# Reshaping a nanobody against a Uma2 family endonuclease

The nanobody covers a patch where exposed strands meet the end of a helix and the neighbouring loops. This surface belongs to a Uma2 family endonuclease from Chloroflexota, and the sequence may be just one domain of the protein.

Target: MAADPRGLSMSVEEYLELDRNSLDTRYEYIDGYVYMLAGGTADHSTIGINVITLLHRLLHSSSCRVYNSDLRVRLSKKRFVYPDVTVSCDPRDRGKIDIVEYPRLIVEVLSPSTEGYDRGRKFSYYRACPVLQEYVLIDAQRQAVEVFRRETENLWTLHPFGPGDTIELTSIGVSFLIDAVYENVMLPDDSPADA

Starting nanobody: DVQLVESGGGLVHPGGSLRLSCAASGRTSSIIAMGWFRQAPGKDREFVAAISWSNGFTYYADSVQGRFTISRDNDKNSVYLQMNSLKPEDTAVYYCAAARRGALVSDPDNYDYWGRGTQVTVSS

Backbone model:
Amino acid sequence: MAADPRGLSMSVEEYLELDRNSLDTRYEYIDGYVYMLAGGTADHSTIGINVITLLHRLLHSSSCRVYNSDLRVRLSKKRFVYPDVTVSCDPRDRGKIDIVEYPRLIVEVLSPSTEGYDRGRKFSYYRACPVLQEYVLIDAQRQAVEVFRRETENLWTLHPFGPGDTIELTSIGVSFLIDAVYENVMLPDDSPADA
Amino acid sequence: DVQLVESGGGLVHPGGSLRLSCAASGRTSSIIAMGWFRQAPGKDREFVAAISWSNGFTYYADSVQGRFTISRDNDKNSVYLQMNSLKPEDTAVYYCAAARRGALVSDPDNYDYWGRGTQVTVSS
């Protein structure tokens, strides 16, 4: 999504009323401006489902809960987003109806139209959220997952994963094969000869 | 299947050190992580440490961070737990465990294979 206004500027209170009352569209809010969300492809949706299902299963005995793209996440007083997957492990998020305020890990599934934004300006908004520990970017075109991990308040490290690798999400203590992310996804370079 | 055999347990004075070993045999190519758990009498089994098999990333329980070090030798299909600055509360049976698929590394229910355990006693 571009950083320029989409014709709407409003207060947080006005945004929340708009977004809560919207029947068929979700809106993100960044620093006074509202942005309409677009739908994804079948592969984008399948990757999201794989991640949600996997993490839901692995985290069932823990204090963490996994949310899909239907739940609003508050990054700051003036920033609200709908990531593809959100994990919160904070009891203060328990019992809230329509929001996560303490995201520990966020996953975005990349598309060609959103990759620049997700890697650039959107990541800067995530870095500014002090409770967020890991930001995961999943490529929908090939087996590639990048984990950006907070080491200190202002220091992040990049951990890339590719075919055959085991992904580590240290903020939530889970480990799994990258293959699980791409189950039932037909990638352009999924030739039998590439095994 | 995978079989796990622990060794290296024993009696040690507080402040001492022990090194536990766990040798894996059988169909070990499917292991993605190995870990150590411990169980004191009358208590639930608790997580100690784990290591990812492919990239060697390590995980530690808060109670052992900085004192214990997990390591691996993929050529020998073995993991090791170096235990330094041992305390009486470290007294327990220590179990080696292995996971074949995704794991919450601290959850014993996520591990598919278990060793028989080795006793560690820290006593003056």

Residues are numbered sequentially along each chain, not by an antibody scheme. All structures and effects of substitutions here come from computer prediction, not from experiment.

At the start, the nanobody's CDR3 forms backbone hydrogen bonds with target Gly173 and Ser175, its CDR2 gathers around target Glu168, and its CDR1 touches target Leu177. Each candidate is made from the running best and compared with it. Every substitution is in the nanobody.

## A103V

Ala103 in CDR3 pairs its backbone with target Ser175. What happens if it becomes valine?

Predicted affinity increases, and A103V is carried forward. Val103 keeps the hydrogen bond and adds packing against Ser175, which nanobody Ile32 now touches too, although nanobody Asn55 loses its bond to target Thr166. Valine's branched side chain favors extended backbones, which probably suits this pairing.

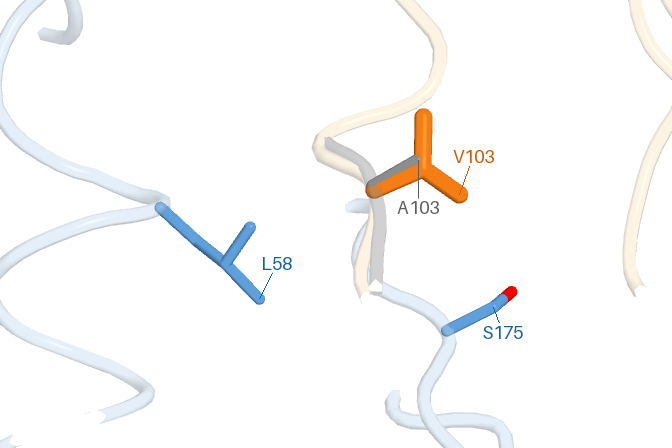
A103V beside target Leu58 and Ser175, with the old side chain gray, the new one orange and target residues blue. In every panel, a dashed line is a polar contact in that particular model; the text goes by what most predictions agree on, which may be fewer bonds.

## Y59H

Tyr59 in CDR2 hydrogen-bonds to target Glu168 and rests on Thr170 and Gly173. Can histidine do the same job?

The substitution is predicted to weaken binding sharply, and no reliable complex emerges. The smaller ring may be unable to span that surface.

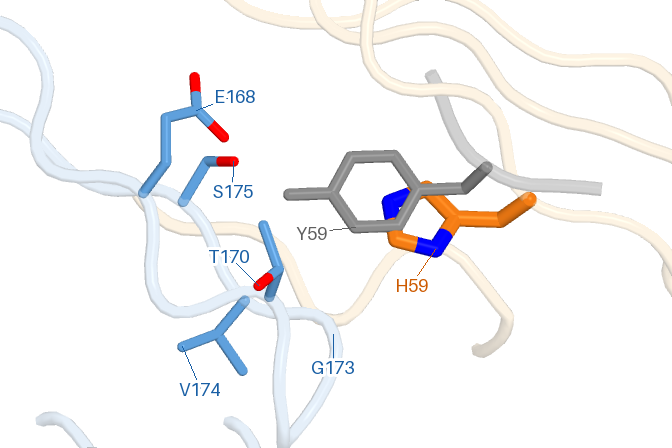
Y59H with target Glu168, Thr170 and Gly173.

## G102Y/L104V

In CDR3, Gly102 grazes target Leu58, Ser175 and Phe176, while Leu104 lies against Leu58 and Val174. What follows from enlarging the first and shortening the second?

This candidate is predicted to bind far worse, with its placement uncertain. Tyrosine may crowd the interface or valine may fall short, but their effects cannot be separated.

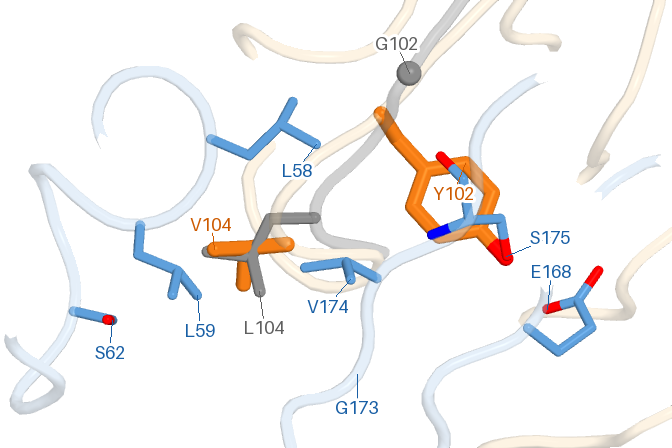
G102Y/L104V laid onto the earlier pose, near target Leu58, Val174 and Ser175.

## R101L/D107L

Arg101 only brushes target Ser175, and Asp107 hydrogen-bonds to target Ser61. How do leucines fare at both CDR3 positions?

Predicted affinity decreases steeply, leaving no dependable pose. Leucine's side chain cannot hydrogen-bond to Ser61, though losing the arginine could also matter.

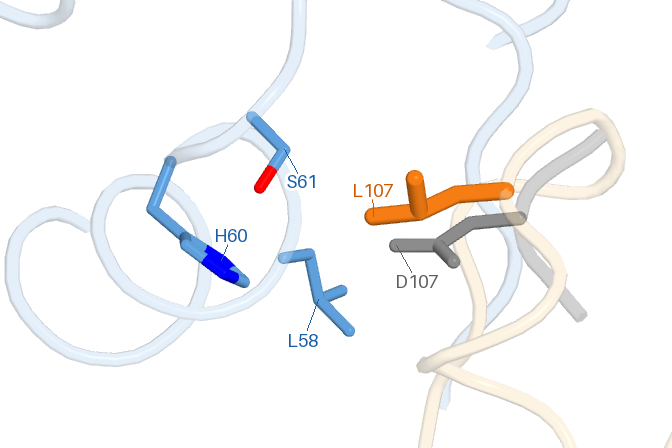
D107L beside target Leu58, His60 and Ser61.

## I32Y

Ile32 in CDR1 sits against target Thr166, Ser175 and Leu177. How does an aromatic ring do here?

Tyrosine is predicted to be very damaging, and the nanobody has no clear position. The ring is plausibly too bulky to lie across these strands.

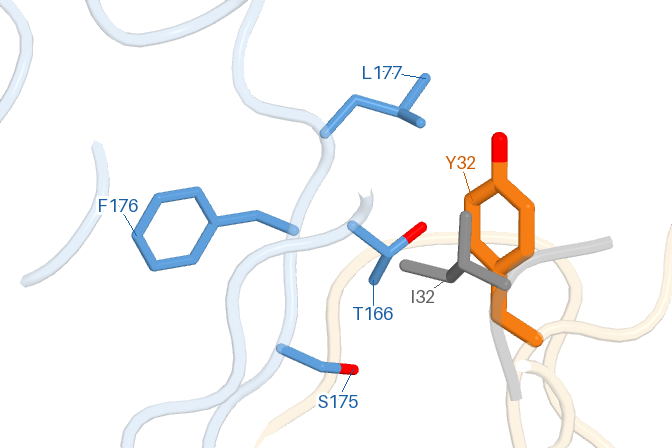
I32Y with target Thr166, Ser175 and Leu177.

## V103M

Val103 both pairs with target Ser175 and packs against it. What does a longer, flexible methionine bring?

It is predicted to weaken binding greatly, without a trustworthy pose. Since valine outperforms alanine, compact branching may matter more than added bulk.

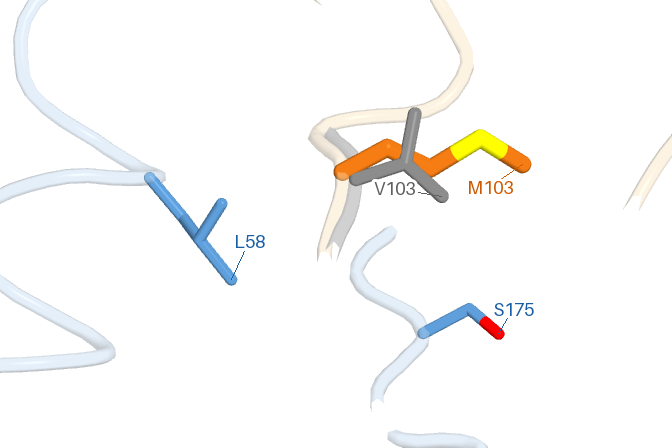
V103M near target Leu58 and Ser175.

## G102P

Gly102 makes only faint contact with target Leu58, Ser175 and Phe176. What if proline stiffens the loop here?

The candidate is predicted to bind much worse, and its pose is unresolved. Proline restricts the backbone and lacks an amide hydrogen, which could disturb the strand pairing next door.

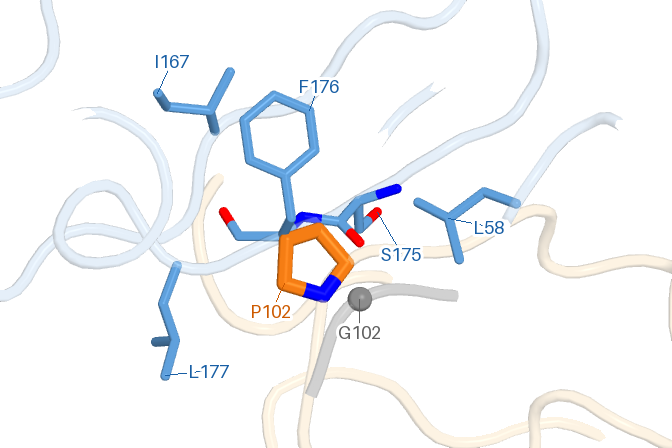
G102P laid onto the earlier pose, near target Leu58, Ser175 and Phe176.

## F57I

Phe57 in CDR2 leans on target Glu168 and Thr170. What comes of trading its ring for isoleucine?

The trade is predicted to be advantageous, and F57I joins A103V in the running best. Ile57 touches the same residues, so the contacts do not explain the gain.

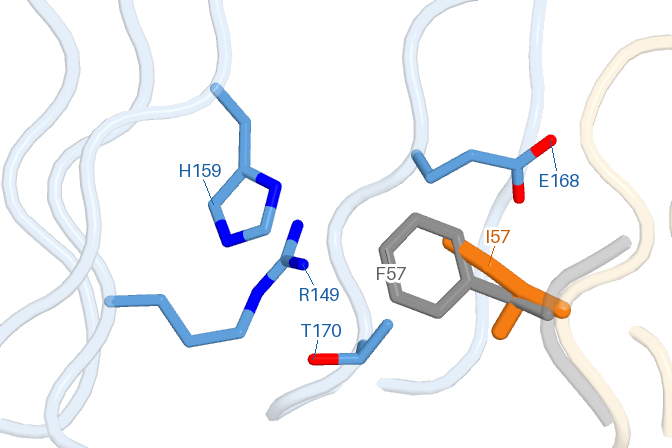
F57I with target Glu168 and Thr170.

## V103R

Val103 holds its backbone bond to target Ser175. How does a charged arginine behave in its place?

Predicted affinity decreases drastically, and no convincing arrangement appears. As with methionine, a long side chain seems ill suited to this position.

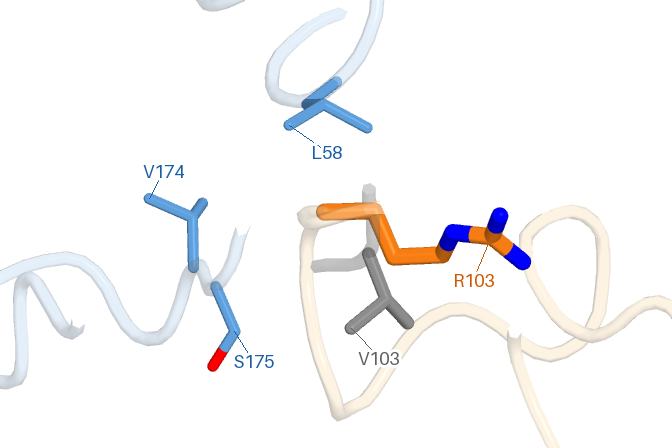
V103R laid onto the earlier pose, near target Leu58, Val174 and Ser175.

## S52K

Ser52 in CDR2 is in slight contact with target Glu168. Will a positively charged lysine pair with that acid?

Lysine is predicted to be highly damaging, and the complex becomes uncertain. There may be too little room for it, however attractive the charge.

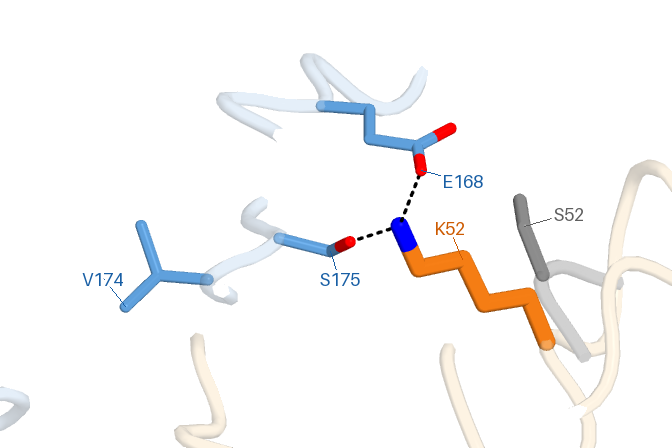
S52K beside target Glu168, Val174 and Ser175.

## L104P

Leu104 packs against target Val174, between the CDR3 residues that pair with the strand. What does proline do here?

This candidate is predicted to bind far worse and yields no credible pose. Proline probably distorts the paired backbone while giving up leucine's reach.

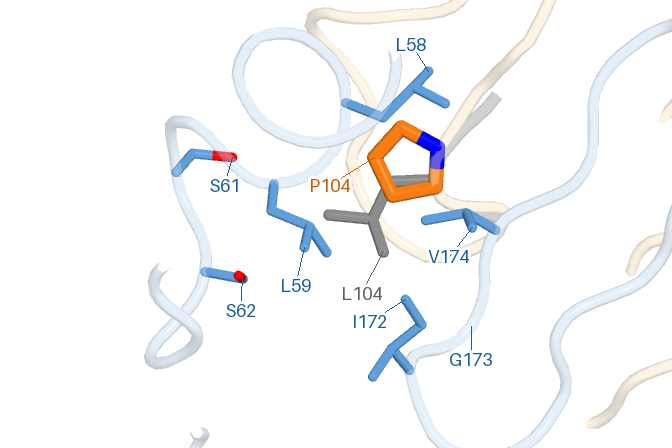
L104P near target Leu58, Gly173 and Val174.

## N55H/V105L

Asn55 in CDR2 touches target Glu168, while Val105 in CDR3 touches Gly173 and pairs with its backbone. What do somewhat larger residues achieve?

The pair is predicted to be tolerated, with essentially no change, so the running best stays. His55 and nanobody Ser54 hydrogen-bond to Glu168, and Leu105 keeps the pairing while reaching target Val174. Extra contacts need not raise predicted affinity.

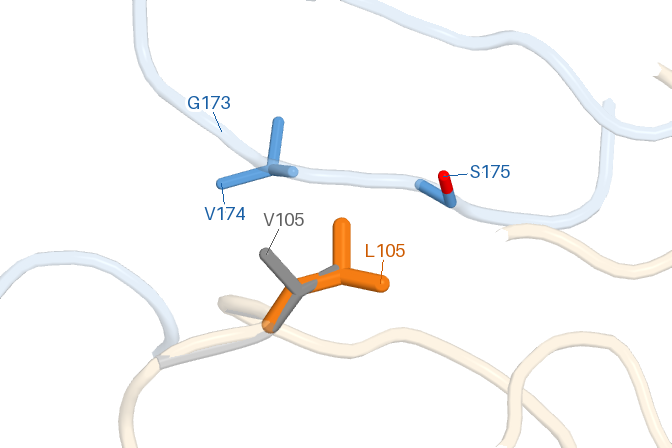
V105L along target Gly173, Val174 and Ser175.

## Y59I

Tyr59 now covers target Thr170 and Gly173. Can isoleucine replace this ring?

It is predicted to weaken binding severely, with the pose left in doubt. Taken with histidine, this suggests that tyrosine's long, flat shape matters.

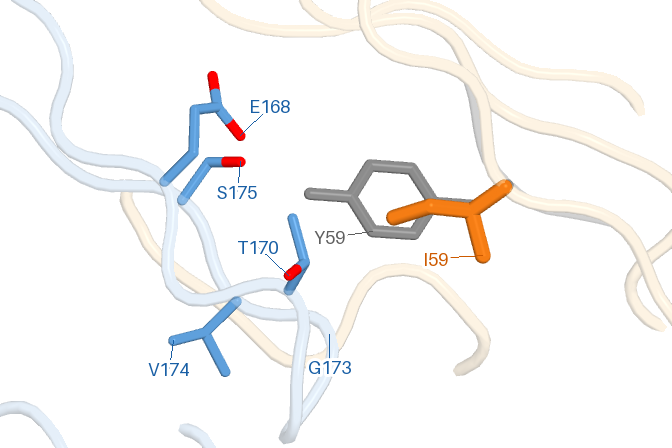
Y59I laid onto the earlier pose, near target Glu168, Thr170 and Gly173.

## G102A

Gly102 still hardly reaches target Leu58, Ser175 and Phe176. What difference does a methyl group make?

Alanine is predicted to strengthen binding, so G102A enters the running best. Ala102 nestles against Leu58 and Phe176, and nanobody Arg101 gains contact with target Leu177. The methyl likely fills a small hydrophobic gap between helix and strand.

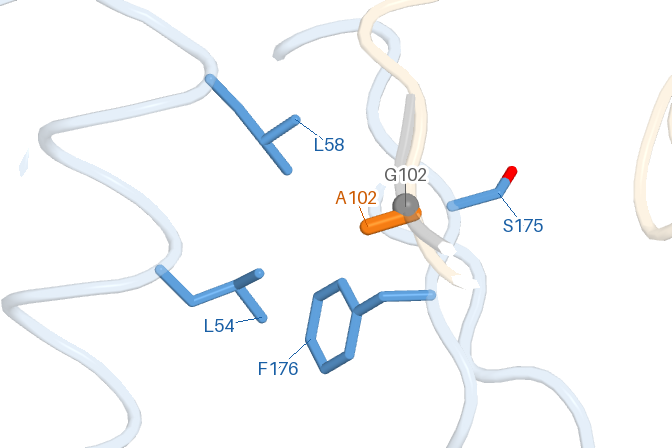
G102A with target Leu54, Leu58 and Phe176.

## I32V/S54E

Ile32 contacts target Thr166, Ser175 and Leu177, and Ser54 in CDR2 skims Thr166 and Glu168. What happens when the first shrinks and the second becomes acidic?

Predicted affinity is about the same, and neither substitution is kept. Val32 no longer reaches Ser175. Glu54 hydrogen-bonds to Thr166 but approaches the like charge of target Asp165, so gains and costs may cancel.

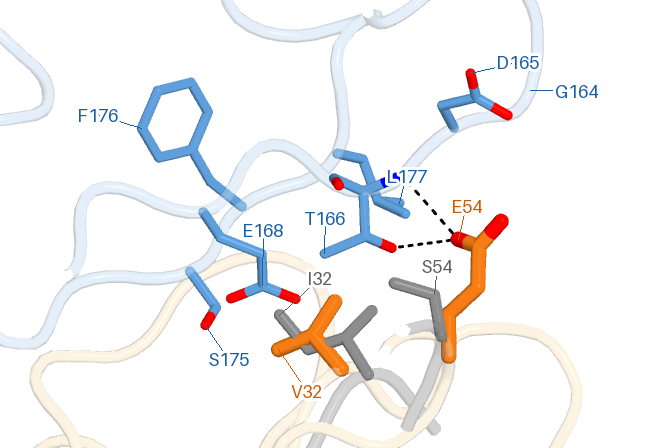
I32V/S54E near target Asp165, Thr166, Ser175 and Leu177.

## A102P

Ala102 is tucked against target Leu58 and Phe176. Can proline make the same contacts?

The substitution is predicted to be very damaging, and no firm placement results. Proline again appears to impose an unsuitable backbone, even where a little hydrophobic bulk helps.

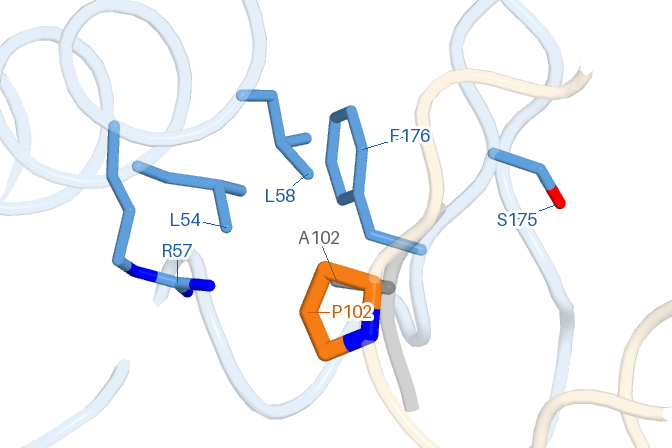
A102P beside target Leu58, Ser175 and Phe176.

## S52Y

Ser52 remains at the fringe of target Glu168. How does the much larger tyrosine fare?

The candidate is predicted to bind much worse. Tyr52 contacts target Glu168, Thr170, Val174 and Ser175 and hydrogen-bonds to the Val174 backbone, but nanobody Asn55 and Ile57 stop packing on Glu168. The ring may push its neighbours aside, consistent with the crowding inferred for lysine.

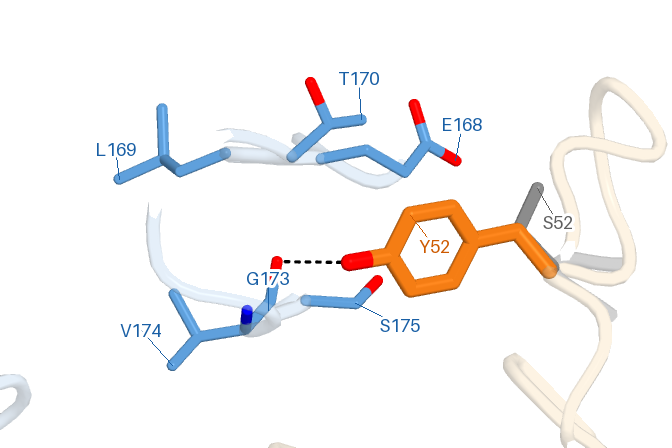
S52Y with target Glu168, Thr170, Val174 and Ser175.

## N55R/L104R

Asn55 rests on target Glu168, and Leu104 on target Leu58, Gly173 and Val174. What do arginines do at both sites?

Together they are predicted to strengthen binding, and both are kept. Arg55 lies against target Phe161 and Glu168 and hydrogen-bonds to the Pro160 backbone. Arg104 packs along target Leu58, Leu59, Ser62 and Val174, and hydrogen-bonds to Ser61 and the Leu58 backbone. Arginine's stem can cover nonpolar surface while its tip reaches polar partners, which may explain the gain, though neither substitution can be credited alone.

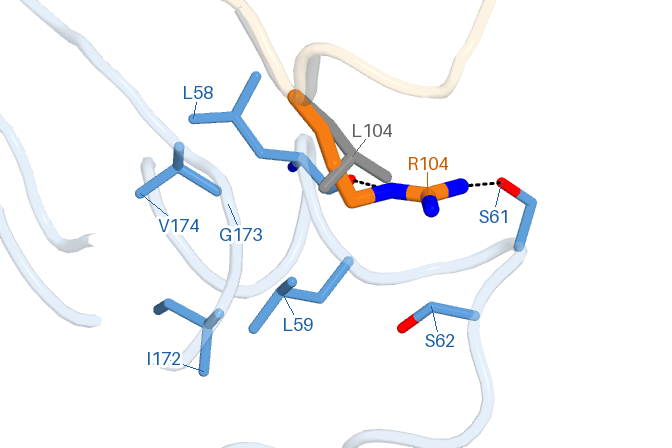
L104R among target Leu58, Leu59, Ser61, Ser62 and Val174.

## The resulting nanobody

The best design overall carries N55R/F57I/G102A/A103V/L104R. It is predicted to bind far better than the start, with a confidently modelled interface.

Final nanobody: DVQLVESGGGLVHPGGSLRLSCAASGRTSSIIAMGWFRQAPGKDREFVAAISWSRGITYYADSVQGRFTISRDNDKNSVYLQMNSLKPEDTAVYYCAAARRAVRVSDPDNYDYWGRGTQVTVSS

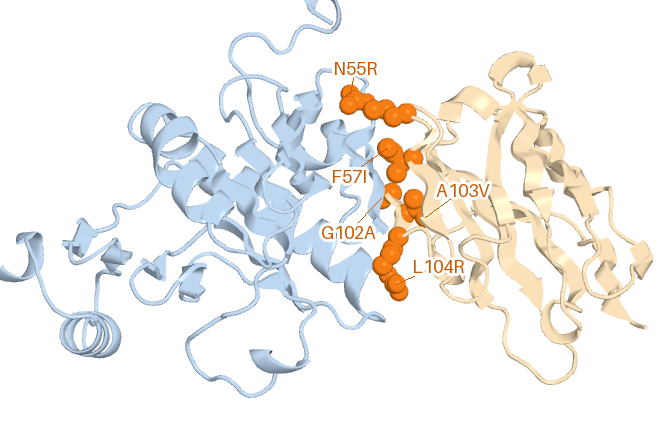
The whole final complex, with the target pale blue, the nanobody pale orange and the substituted side chains as orange spheres.

## What does this target want from a binder?

The predictions favor a CDR3 that pairs its backbone with the target's strand, through nanobody positions 101, 103 and 105 opposite target Leu177, Ser175 and Gly173. They favor a small alanine at 102, facing target Leu58 and Phe176, and a compact valine at 103. Arginine at 104 suits the helix end, at least alongside arginine at 55, and Asp107 supplies a hydrogen bond to target Ser61.

Around target Glu168 and Thr170, the preferred CDR2 has a small serine at 52, isoleucine at 57 and tyrosine at 59. In CDR1, a modest branched residue at 32 suits target Thr166 and Leu177.

The predictions disfavor proline at 102 or 104, long side chains at 103, large ones at 52, tyrosine at 32, histidine or isoleucine at 59, and leucines at 101 and 107 together.